Researcher: This site on glutamyl-tRNA amidotransferase from Aeromonas mixes charged, polar and greasy side chains across helices and loops. How does an antibody Fv cover such a surface while satisfying the polar groups it buries?

The target is: MTELSLLARIKADLLTARKARQANVVSVLNPLVAEASAPGFNDGKRESTDAEVVKVINGFISGIDLCIEKSGGKANESQEFELSLLKQYLPELMPHEELNGIIDGIISKGGYSKISDMKSIMSDLSVHAGRFDGKAAGELVKKKLLGNK

The starting Fv is: VH: EVQLQESGPSLVKPSQTLSLTCSVTGDSVSSRDWSWIRKFPGNKLEYMGYIFYDGFTRYHPSLKSRISITRDTSKNQHYLQLSSVTTEDTATYYCANKNFTYWGEGTLVTVSA VL: DIVLTQSPATLSVTPGDSVSLSCRASQSVSYNLHWYQQKSHESPRLLIKYATQLESGIPSRFSGSGSGTDFTLSINSVETEDFGMYFCQQGFVPPPTFGGGTKLEIK

A model of the two together, with the target as the first chain:
């Protein structure tokens, strides 16, 4: 079997979990498949790309993190399982040096120099979505723009 | 290329805390997710736990009360601590990335009086 | 936890033989089953990911098949460098678990 797309792997895992009656896995993957299918479906009824799926996964993770924060900052066992399950689908991030170089290239090519350029820089960086931590990238961009003043 | 090297004591007494260091070269410790695995006598491999790039940790349920995985970005290292060890914790300890594609050389730790 | 049962425990062969190593999961792990080689005094090395995908740099004499609960690692024409331990590992649901291993040894 050749390499499956991320969405196809998640769909296969969901089907397996349903047959095995693994309710805790189904409760996570069922809504994930629904949301992760939407980007491709809404764009010509194609399969969603791995980058699009990773963005949806990160959205789910952020939602769980917010719930943990609002509940006093300690994940319960269910939330820990859900996070662990979702995170296992995420690819490893690009090395810091690679991200740093990509951001430098974007800033240079676009002639960006001001904090007001932040939105444009992050938009240009989004072609690499799923291969960087958005918070860390935003902090790095801010650091580079402030250092150029 | 990412390289991992474990270090720490080769002998620990029962009831003490086992402390191991994984030194990372070729990448930033904060850019990847890291795990610890151990291999018992008899070739049984046991996943122990991991730490994600964002600091989230998850531990094997059998170890949850005794294990801690941490990191230090300034030293480019991550660490394993296992408290209240017994002779049953004698194993070769490996650090690896989350996907187990990079492994350290392993370090044998013997727990005996 | 998902238990992975590998068989046989030991397989004695002559270089040039073709062999198959079995891994059976206690429940379906979909395609999320991976194979590692560990030679004496070395760290594990990934051979096959997601049941069938050959890792970069691994000789083509290695192949994987199966899905669900039954998985096979095949070595076509064993070479002297192939002797050692072979482990399967599931990543379907946390925690990841490993099989007990198959020792491939010279006859």
């Amino acid at each position: 079997m050749t390499e499956l797309s991320l969405l196809a792997r998640i769909k296969a895992d969901l089907l397996t979990a349903r047959k095995a009656r693994q309710a805790n896995v189904v409760s996570v993957l069922n809504p994930l498949v629904a949301e992760a299918s939407a980007p491709g479906f809404n764009d010509g009824k194609r399969e969603s790309t791995d980058a699009e799926v990773v963005k949806v996964i990160n959205g789910f993770i952020s939602g769980i993190d917010l719930c943990i924060e609002k509940s006093g900052g300690k994940a319960n066992e269910s939330q820990e399982f859900e996070l662990s399950l979702l995170k296992q689908y995420l690819p490893e991030l690009m090395p810091h040096e690679e991200l740093n170089g990509i951001i430098d290239g974007i800033i240079s090519k676009g002639g960006y120099s001001k904090i007001s350029d932040m939105k444009s820089i992050m938009s240009d960086l989004s072609v690499h979505a799923g291969r960087f931590d958005g918070k860390a990238a935003g902090e790095l961009v801010k650091k580079k723009l402030l250092g150029n003043k | 290329e990412v390289q991992l090297q474990e270090s720490g004591p080769s002998l620990v007494k029962p009831s003490q805390t086992l402390s191991l260091t994984c030194s990372v070269t070729g990448d930033s410790v904060s850019s990847r997710d890291w795990s610890w695995i151990r291999k018992f006598p008899g070739n049984k491999l046991e996943y122990m736990g991991y730490i994600f790039y964002d600091g989230f940790t998850r531990y094997h349920p059998s170890l949850k009360s005794r294990i801690s995985i941490t990191r230090d970005t300034s030293k480019n290292q991550h660490y394993l601590q296992l408290s209240s060890v017994t002779t049953e914790d004698t194993a070769t300890y490996y650090c690896a990335n989350k996907n187990f594609t990079y492994w350290g050389e392993g370090t044998l730790v013997t727990v005996s009086a | 936890d998902i238990v992975l049962t590998q068989s046989p425990a030991t397989l004695s062969v002559t270089p040039g033989d073709s062999v198959s190593l079995s891994c059976r999961a206690s429940q379906s792990v979909s395609y999320n089953l991976h194979w590692y080689q560990q030679k004496s005094h070395e760290s594990p090395r990934l051979l096959i990911k997601y049941a069938t995908q050959l890792e970069s740099g691994i000789p083509s004499r290695f192949s994987g098949s199966g899905s669900g609960t039954d998985f096979t690692l095949s070595i076509n024409s064993v070479e002297t460098e192939d002797f050692g331990m072979y482990f399967c590992q599931q990543g379907f649901v946390p925690p990841p678990t490993f099989g007990g291993g198959t020792k491939l040894e010279i006859k």

Modeller: Every structure and binding effect here is computed, and none is measured. H: and L: mark the heavy and light chains, unprefixed residues are the target's, and numbering runs sequentially along each chain. Each candidate is compared with the parent sequence, the best design so far.

Researcher: How does H:Tyr50Leu + H:Asn99His fare?

Modeller: About equally, by prediction, so the parent stays. In CDR-H2, neither residue at H:50 holds a steady contact. In CDR-H3, histidine rests against Glu92, which asparagine only grazes, without evident benefit.

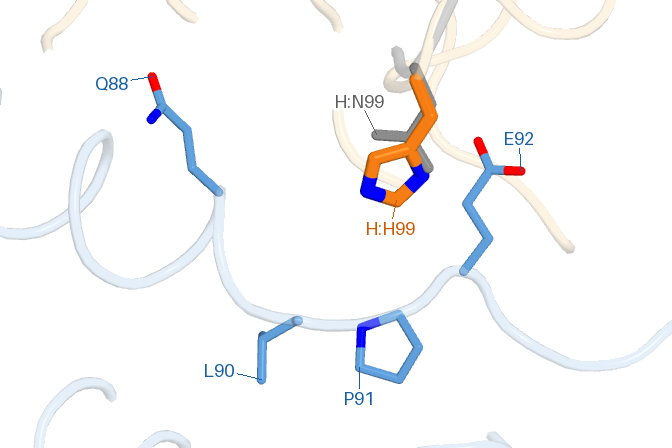
H:Asn99His near Gln88, Leu90, Pro91 and Glu92, with the old side chain gray, the new one orange and target residues blue. The close-ups each come from a single predicted structure, whose polar contacts are dashed; the description keeps to bonds found in a majority of the models.

Researcher: Is H:Ser31Arg + L:Pro94Gln likely to make the binder stickier?

Modeller: Yes, it is predicted to be stickier, and becomes the parent. In CDR-H1, serine only brushes Leu93, whereas the longer arginine hydrogen-bonds to the Met94 backbone. In CDR-L3, glutamine trades proline's packing against Ser84 for faint contact with Ser84 and Gln88. L:Tyr31 gains Leu4 and Ala12, while H:Arg58 loses its Glu80 salt bridge. The backbone bond may help, but neither substitution is isolated.

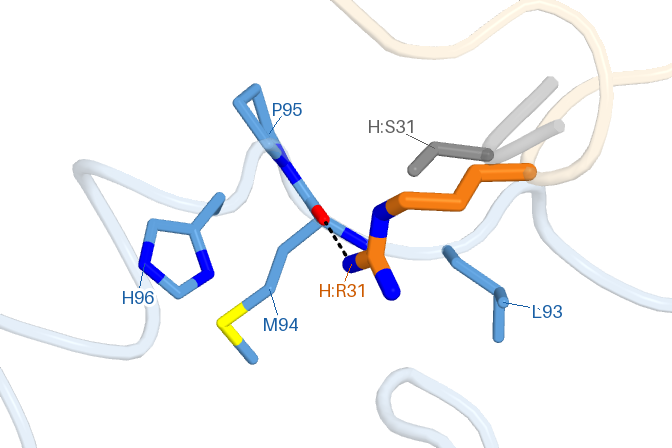
H:Ser31Arg beside Leu93, Met94, Pro95 and His96.

Researcher: Would H:Arg31His + H:Arg58Lys be worth keeping?

Modeller: Not especially; predicted binding barely changes. Histidine lies against His96 and bonds to its backbone instead of Met94's, so one backbone bond may substitute for another. In CDR-H2, lysine preserves arginine's charge and its contact with Ser84.

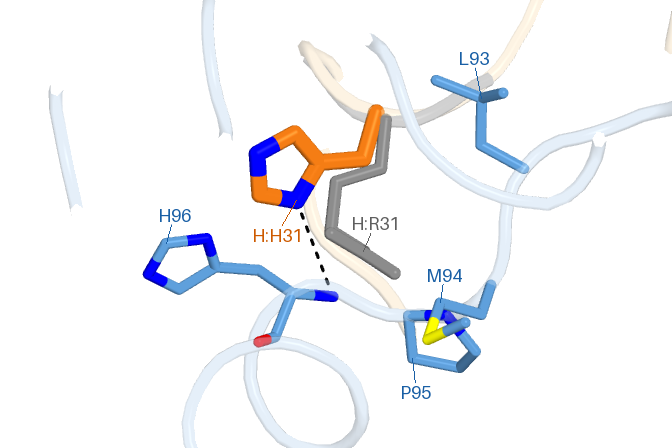
H:Arg31His beside Leu93, Met94, Pro95 and His96.

Researcher: How does H:Phe56His compare?

Modeller: It is predicted to fare worse. This CDR-H2 phenylalanine spreads across Glu80, Leu83, Ser84 and Lys87, while histidine scarcely reaches Glu80. Framework H:Lys64 also loses its Glu80 salt bridge. A smaller, more polar ring probably covers the leucine and neighbouring side-chain carbons poorly.

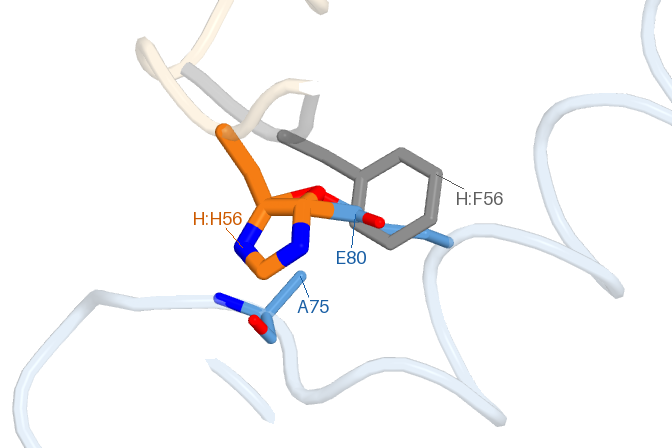
H:Phe56His near Ala75 and Glu80, with the old binder laid onto the new pose.

Researcher: Is H:Phe56Ser + L:Tyr31Glu likely to be stickier?

Modeller: No, it is expected to be far less sticky. Serine hydrogen-bonds to Lys87 but gives up the ring's broad coverage. In CDR-L1, tyrosine sits against Leu4 and Ala12, whereas glutamate only skims Leu4. Removing nonpolar contact from both chains plausibly outweighs the new bond.

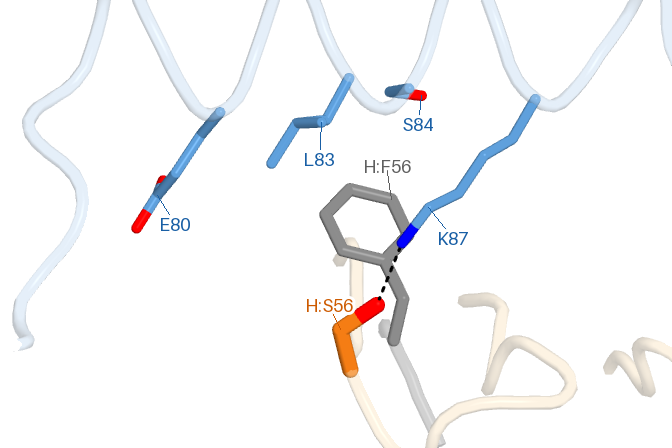
H:Phe56Ser beside Glu80, Leu83, Ser84 and Lys87.

Researcher: Would you keep H:Phe52Ala + L:Ser30Thr?

Modeller: No, predicted binding declines sharply, and the candidate has no reliable placement on the target. In the parent, H:Phe52 in CDR-H2 leans on Lys87 and Leu90, while L:Ser30 in CDR-L1 hydrogen-bonds to Asp13 and nestles against Thr16. Losing the ring or adding threonine's methyl could be responsible.

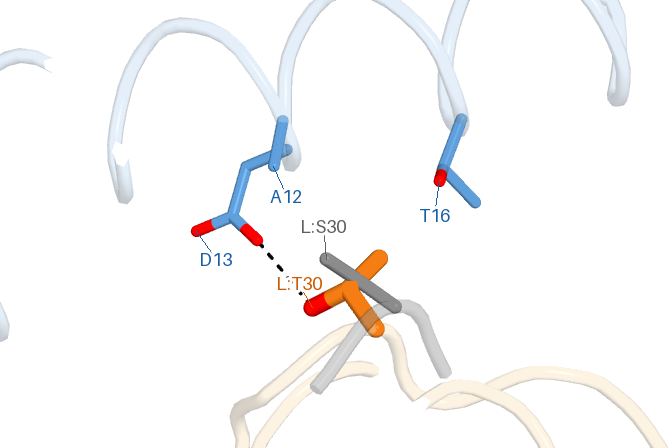
L:Ser30Thr beside Ala12, Asp13 and Thr16.

Researcher: How does H:Phe100Tyr + L:Phe92Tyr fare?

Modeller: Better in the predictions, and it becomes the parent. In CDR-H3, neither ring at H:100 steadily touches the target. In CDR-L3, tyrosine keeps phenylalanine's contact with Asp13 and Thr16 and adds hydrogen bonds to Gln22 and the Ala17 backbone. The H:Arg58 bridge to Glu80 also returns. The L:92 hydroxyl is the likelier explanation, though the substitutions come together.

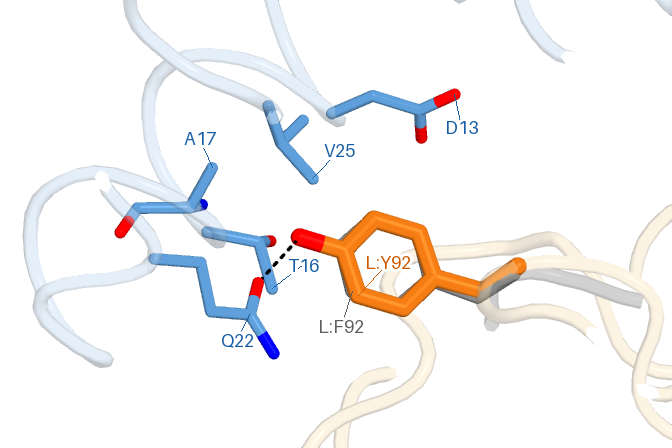
L:Phe92Tyr among Asp13, Thr16, Ala17, Gln22 and Val25.

Researcher: Is L:Tyr50Leu + L:Tyr92Met likely to be stickier?

Modeller: No, the prediction is less sticky. In CDR-L2, leucine still touches Arg9 but loses tyrosine's hydrogen bond to it. Methionine likewise retains Asp13 and Thr16 without bonding to Ala17 or Gln22. Greasy contact alone seems insufficient at one or both positions.

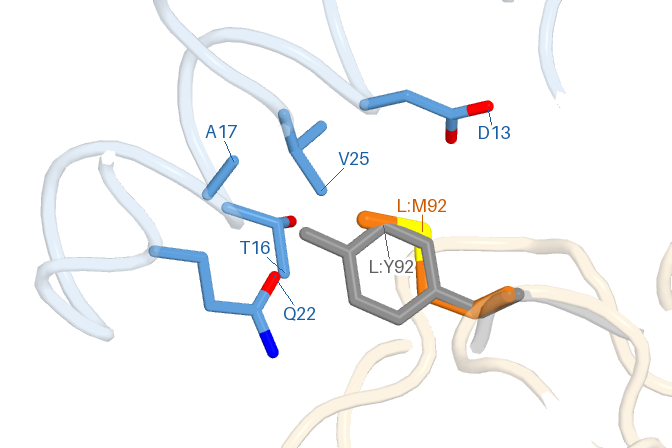
L:Tyr92Met among Asp13, Thr16, Ala17, Gln22 and Val25.

Researcher: Would H:Asn97Phe + L:Tyr92Asn be worth adopting?

Modeller: No, computed binding falls steeply, and the Fv sits differently. H:Asn97 in CDR-H3 hydrogen-bonds to Glu92, which a phenylalanine side chain cannot do. Asparagine at L:92 is probably too short to replace tyrosine. Neither new residue makes steady contact.

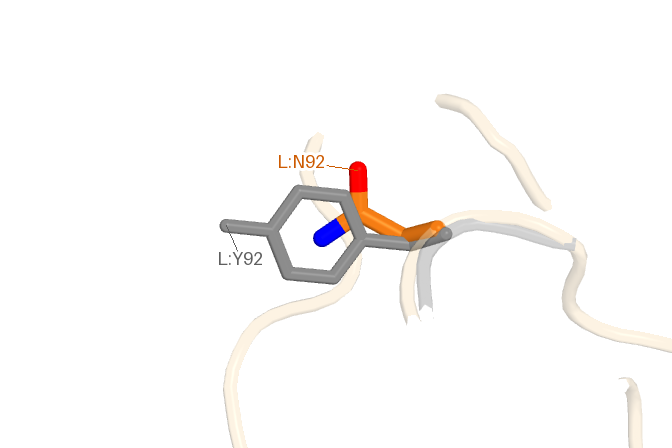
L:Tyr92Asn, with the old binder laid onto the new pose and no target residue close enough to draw.

Researcher: How does H:Phe56Leu + L:Ser30Tyr fare?

Modeller: Far worse by prediction, with no trustworthy pose from which to read new contacts. Leucine lacks the flat face that covers Leu83 and Lys87, and tyrosine may crowd serine's place beside Asp13 and Thr16. Either could account for the result.

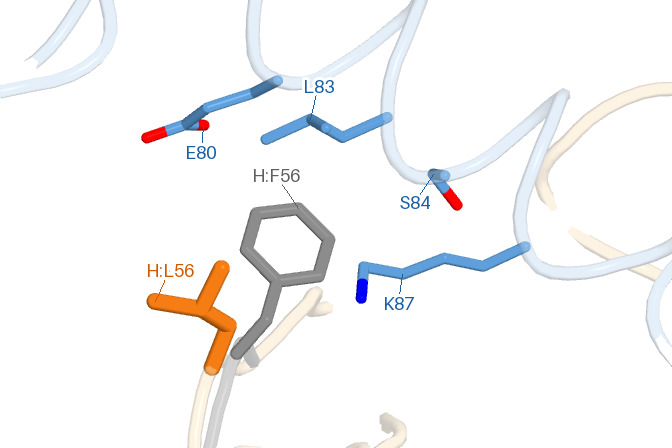
H:Phe56Leu beside Glu80, Leu83, Ser84 and Lys87, with the variant laid onto the earlier design's pose.

Researcher: Is H:Asn97Leu likely to make it stickier?

Modeller: No, it is modelled as less sticky. Leucine is similar in size to asparagine but cannot hydrogen-bond to Glu92, and hardly meets it. Neighbouring H:Lys98 also loses its bonds to the Lys87 and Leu90 backbones, suggesting that the amide helps seat the loop.

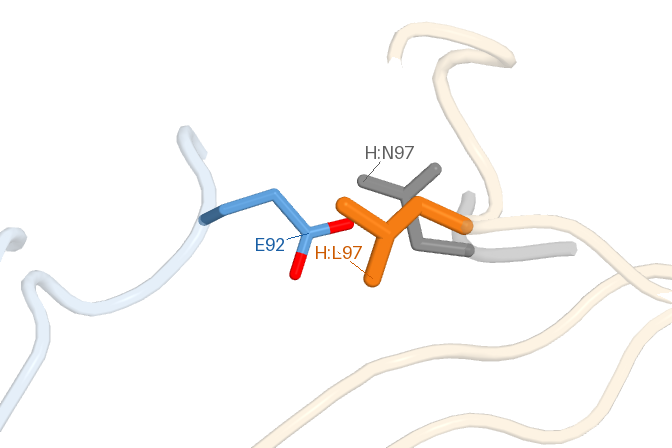
H:Asn97Leu beside Glu92.

Researcher: Would H:Tyr53Lys be worth keeping?

Modeller: Yes, predicted binding improves, and this becomes the parent. This CDR-H2 tyrosine touches Leu93 and Asp133 in the starting design, but by now has no steady contact, and neither does lysine. Longer-range attraction to acidic target residues is conceivable, but the contacts do not explain the gain.

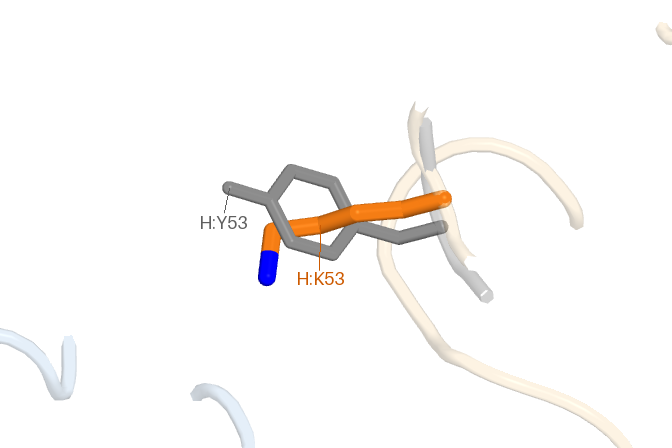
H:Tyr53Lys, with no target residue close enough to draw.

Researcher: How does H:Phe56Asn + L:Gln94Tyr compare?

Modeller: It is expected to fare worse. Asparagine abandons the phenylalanine's patch, merely brushing Lys87. L:Gln94 hydrogen-bonds to Ser84 in this parent, whereas tyrosine finds no lasting partner, although H:Arg58 picks up a bond to that serine. The decline fits the other replacements of H:Phe56, but L:94 may contribute.

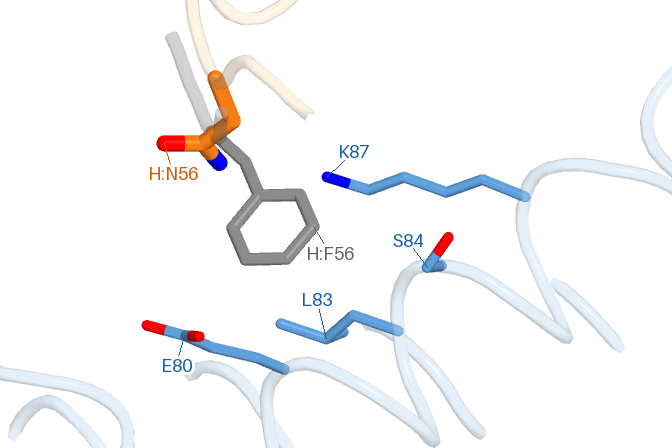
H:Phe56Asn beside Glu80, Leu83, Ser84 and Lys87.

Researcher: Is L:Thr52Asn + L:Gln53Thr likely to be stickier?

Modeller: No, predicted binding is about unchanged, so the parent stays. Asparagine loses threonine's contact with Met1, while the new threonine meets Glu3 as glutamine does. This edge of CDR-L2 appears forgiving.

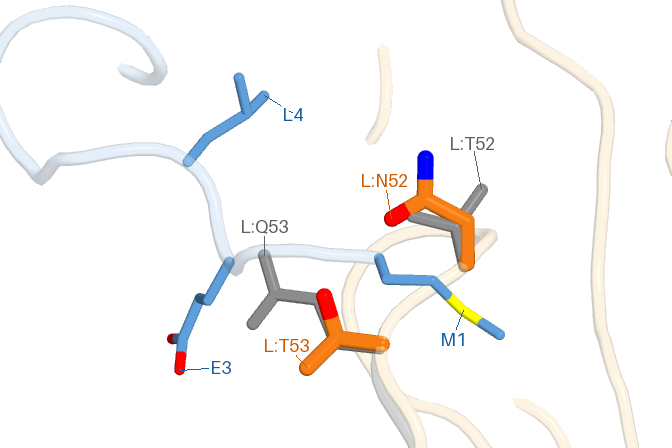
L:Thr52Asn + L:Gln53Thr near Met1, Glu3 and Leu4.

Researcher: Would you adopt H:Phe52Tyr + L:Tyr31Ala?

Modeller: There is little reason to; computed binding barely moves. The new tyrosine keeps Lys87 and adds a hydrogen bond to Gln88. Alanine gives up Met1, Leu4 and Ala12, and L:Gln94 loses its Ser84 bond. Gains and losses may cancel, or each may be small.

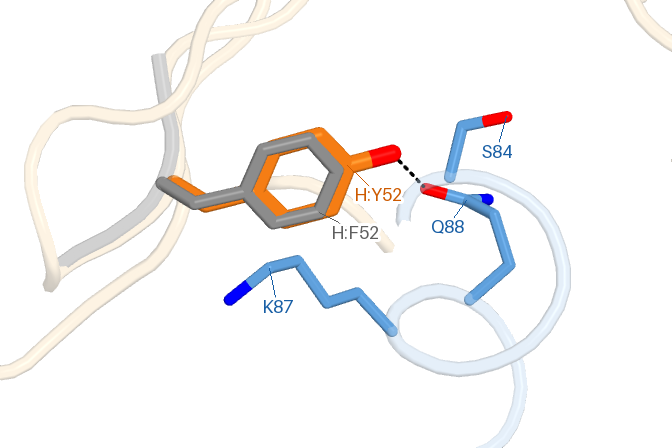
H:Phe52Tyr beside Ser84, Lys87 and Gln88.

Researcher: How does H:Asn97Pro + H:Tyr102Ser fare?

Modeller: Worse, according to the predictions. Proline loses the Glu92 hydrogen bond and may constrain CDR-H3. Serine, further along that loop, loses only a glancing contact with Pro95. Given the leucine result, H:97 is the likelier cause.

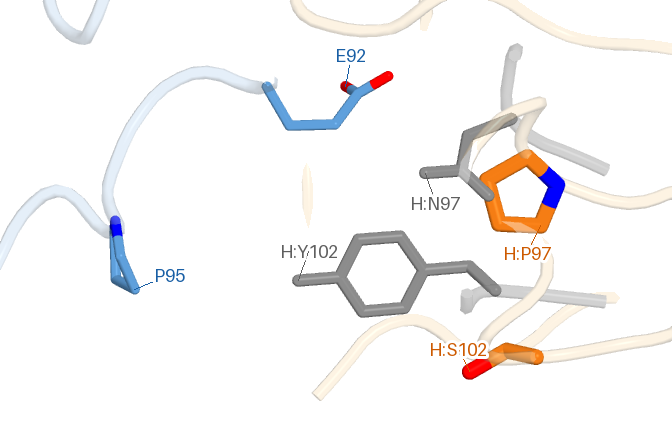
H:Asn97Pro + H:Tyr102Ser near Glu92 and Pro95.

Researcher: Is L:Tyr92Trp likely to be stickier?

Modeller: No, it is predicted to be far less sticky. Tryptophan lies against Asp13, Thr16 and Ala17 but loses the hydrogen bonds to Ala17 and Gln22. L:Gln27 also lets go of Gln22, and L:Ser30 no longer fits closely against Asp13. The larger ring probably disturbs its neighbours as well as lacking the hydroxyl.

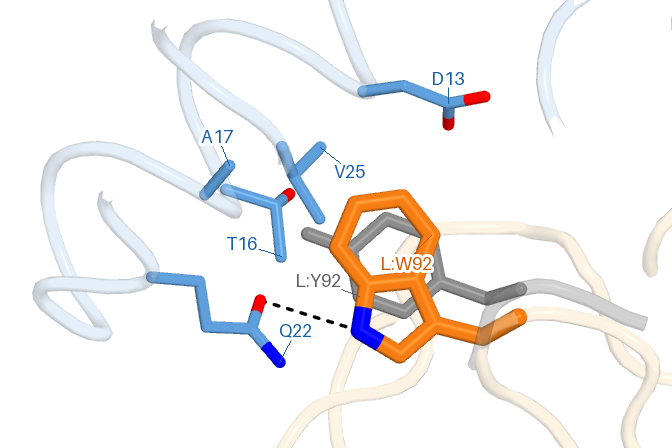
L:Tyr92Trp among Asp13, Thr16, Ala17, Gln22 and Val25.

Researcher: Which design comes out best overall?

Modeller: The one carrying H:Ser31Arg + H:Tyr53Lys + H:Phe100Tyr + L:Phe92Tyr + L:Pro94Gln. It is predicted to bind far better than the start, with a confidently modelled interface.

Its sequence is: VH: EVQLQESGPSLVKPSQTLSLTCSVTGDSVSRRDWSWIRKFPGNKLEYMGYIFKDGFTRYHPSLKSRISITRDTSKNQHYLQLSSVTTEDTATYYCANKNYTYWGEGTLVTVSA VL: DIVLTQSPATLSVTPGDSVSLSCRASQSVSYNLHWYQQKSHESPRLLIKYATQLESGIPSRFSGSGSGTDFTLSINSVETEDFGMYFCQQGYVQPPTFGGGTKLEIK

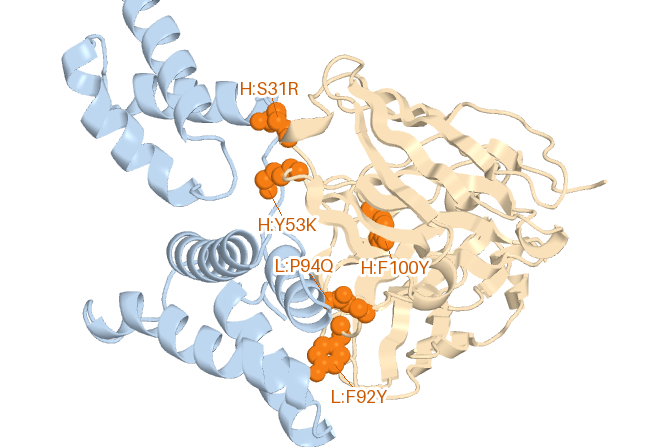
The final complex, with the target pale blue, the binder pale orange and side chains that differ from the start as orange spheres.

Researcher: What does this target want from a binder?

Modeller: The predictions favor phenylalanine at H:56 over Leu83 and Lys87, asparagine at H:97 bonding to Glu92, and tyrosine at L:92 reaching Gln22 and the Ala17 backbone. Each has the support of a single substitution that weakens predicted binding.

Evidence from paired substitutions is less certain, but favors an aromatic ring at H:52, serine at L:30, tyrosine at L:50 against Arg9, and arginine or histidine at H:31 reaching the target backbone. Lysine at H:53 is favored without a clear structural reason. Around these, the final model pairs H:Arg32 with Glu92, H:Asp54 with Lys87, and H:Arg58 and H:Lys64 with Glu80, while L:52 and L:53 appear to tolerate change.

The predictions argue against smaller or polar residues at H:56, nonpolar ones at H:97, and replacing L:Tyr92, even with a larger ring.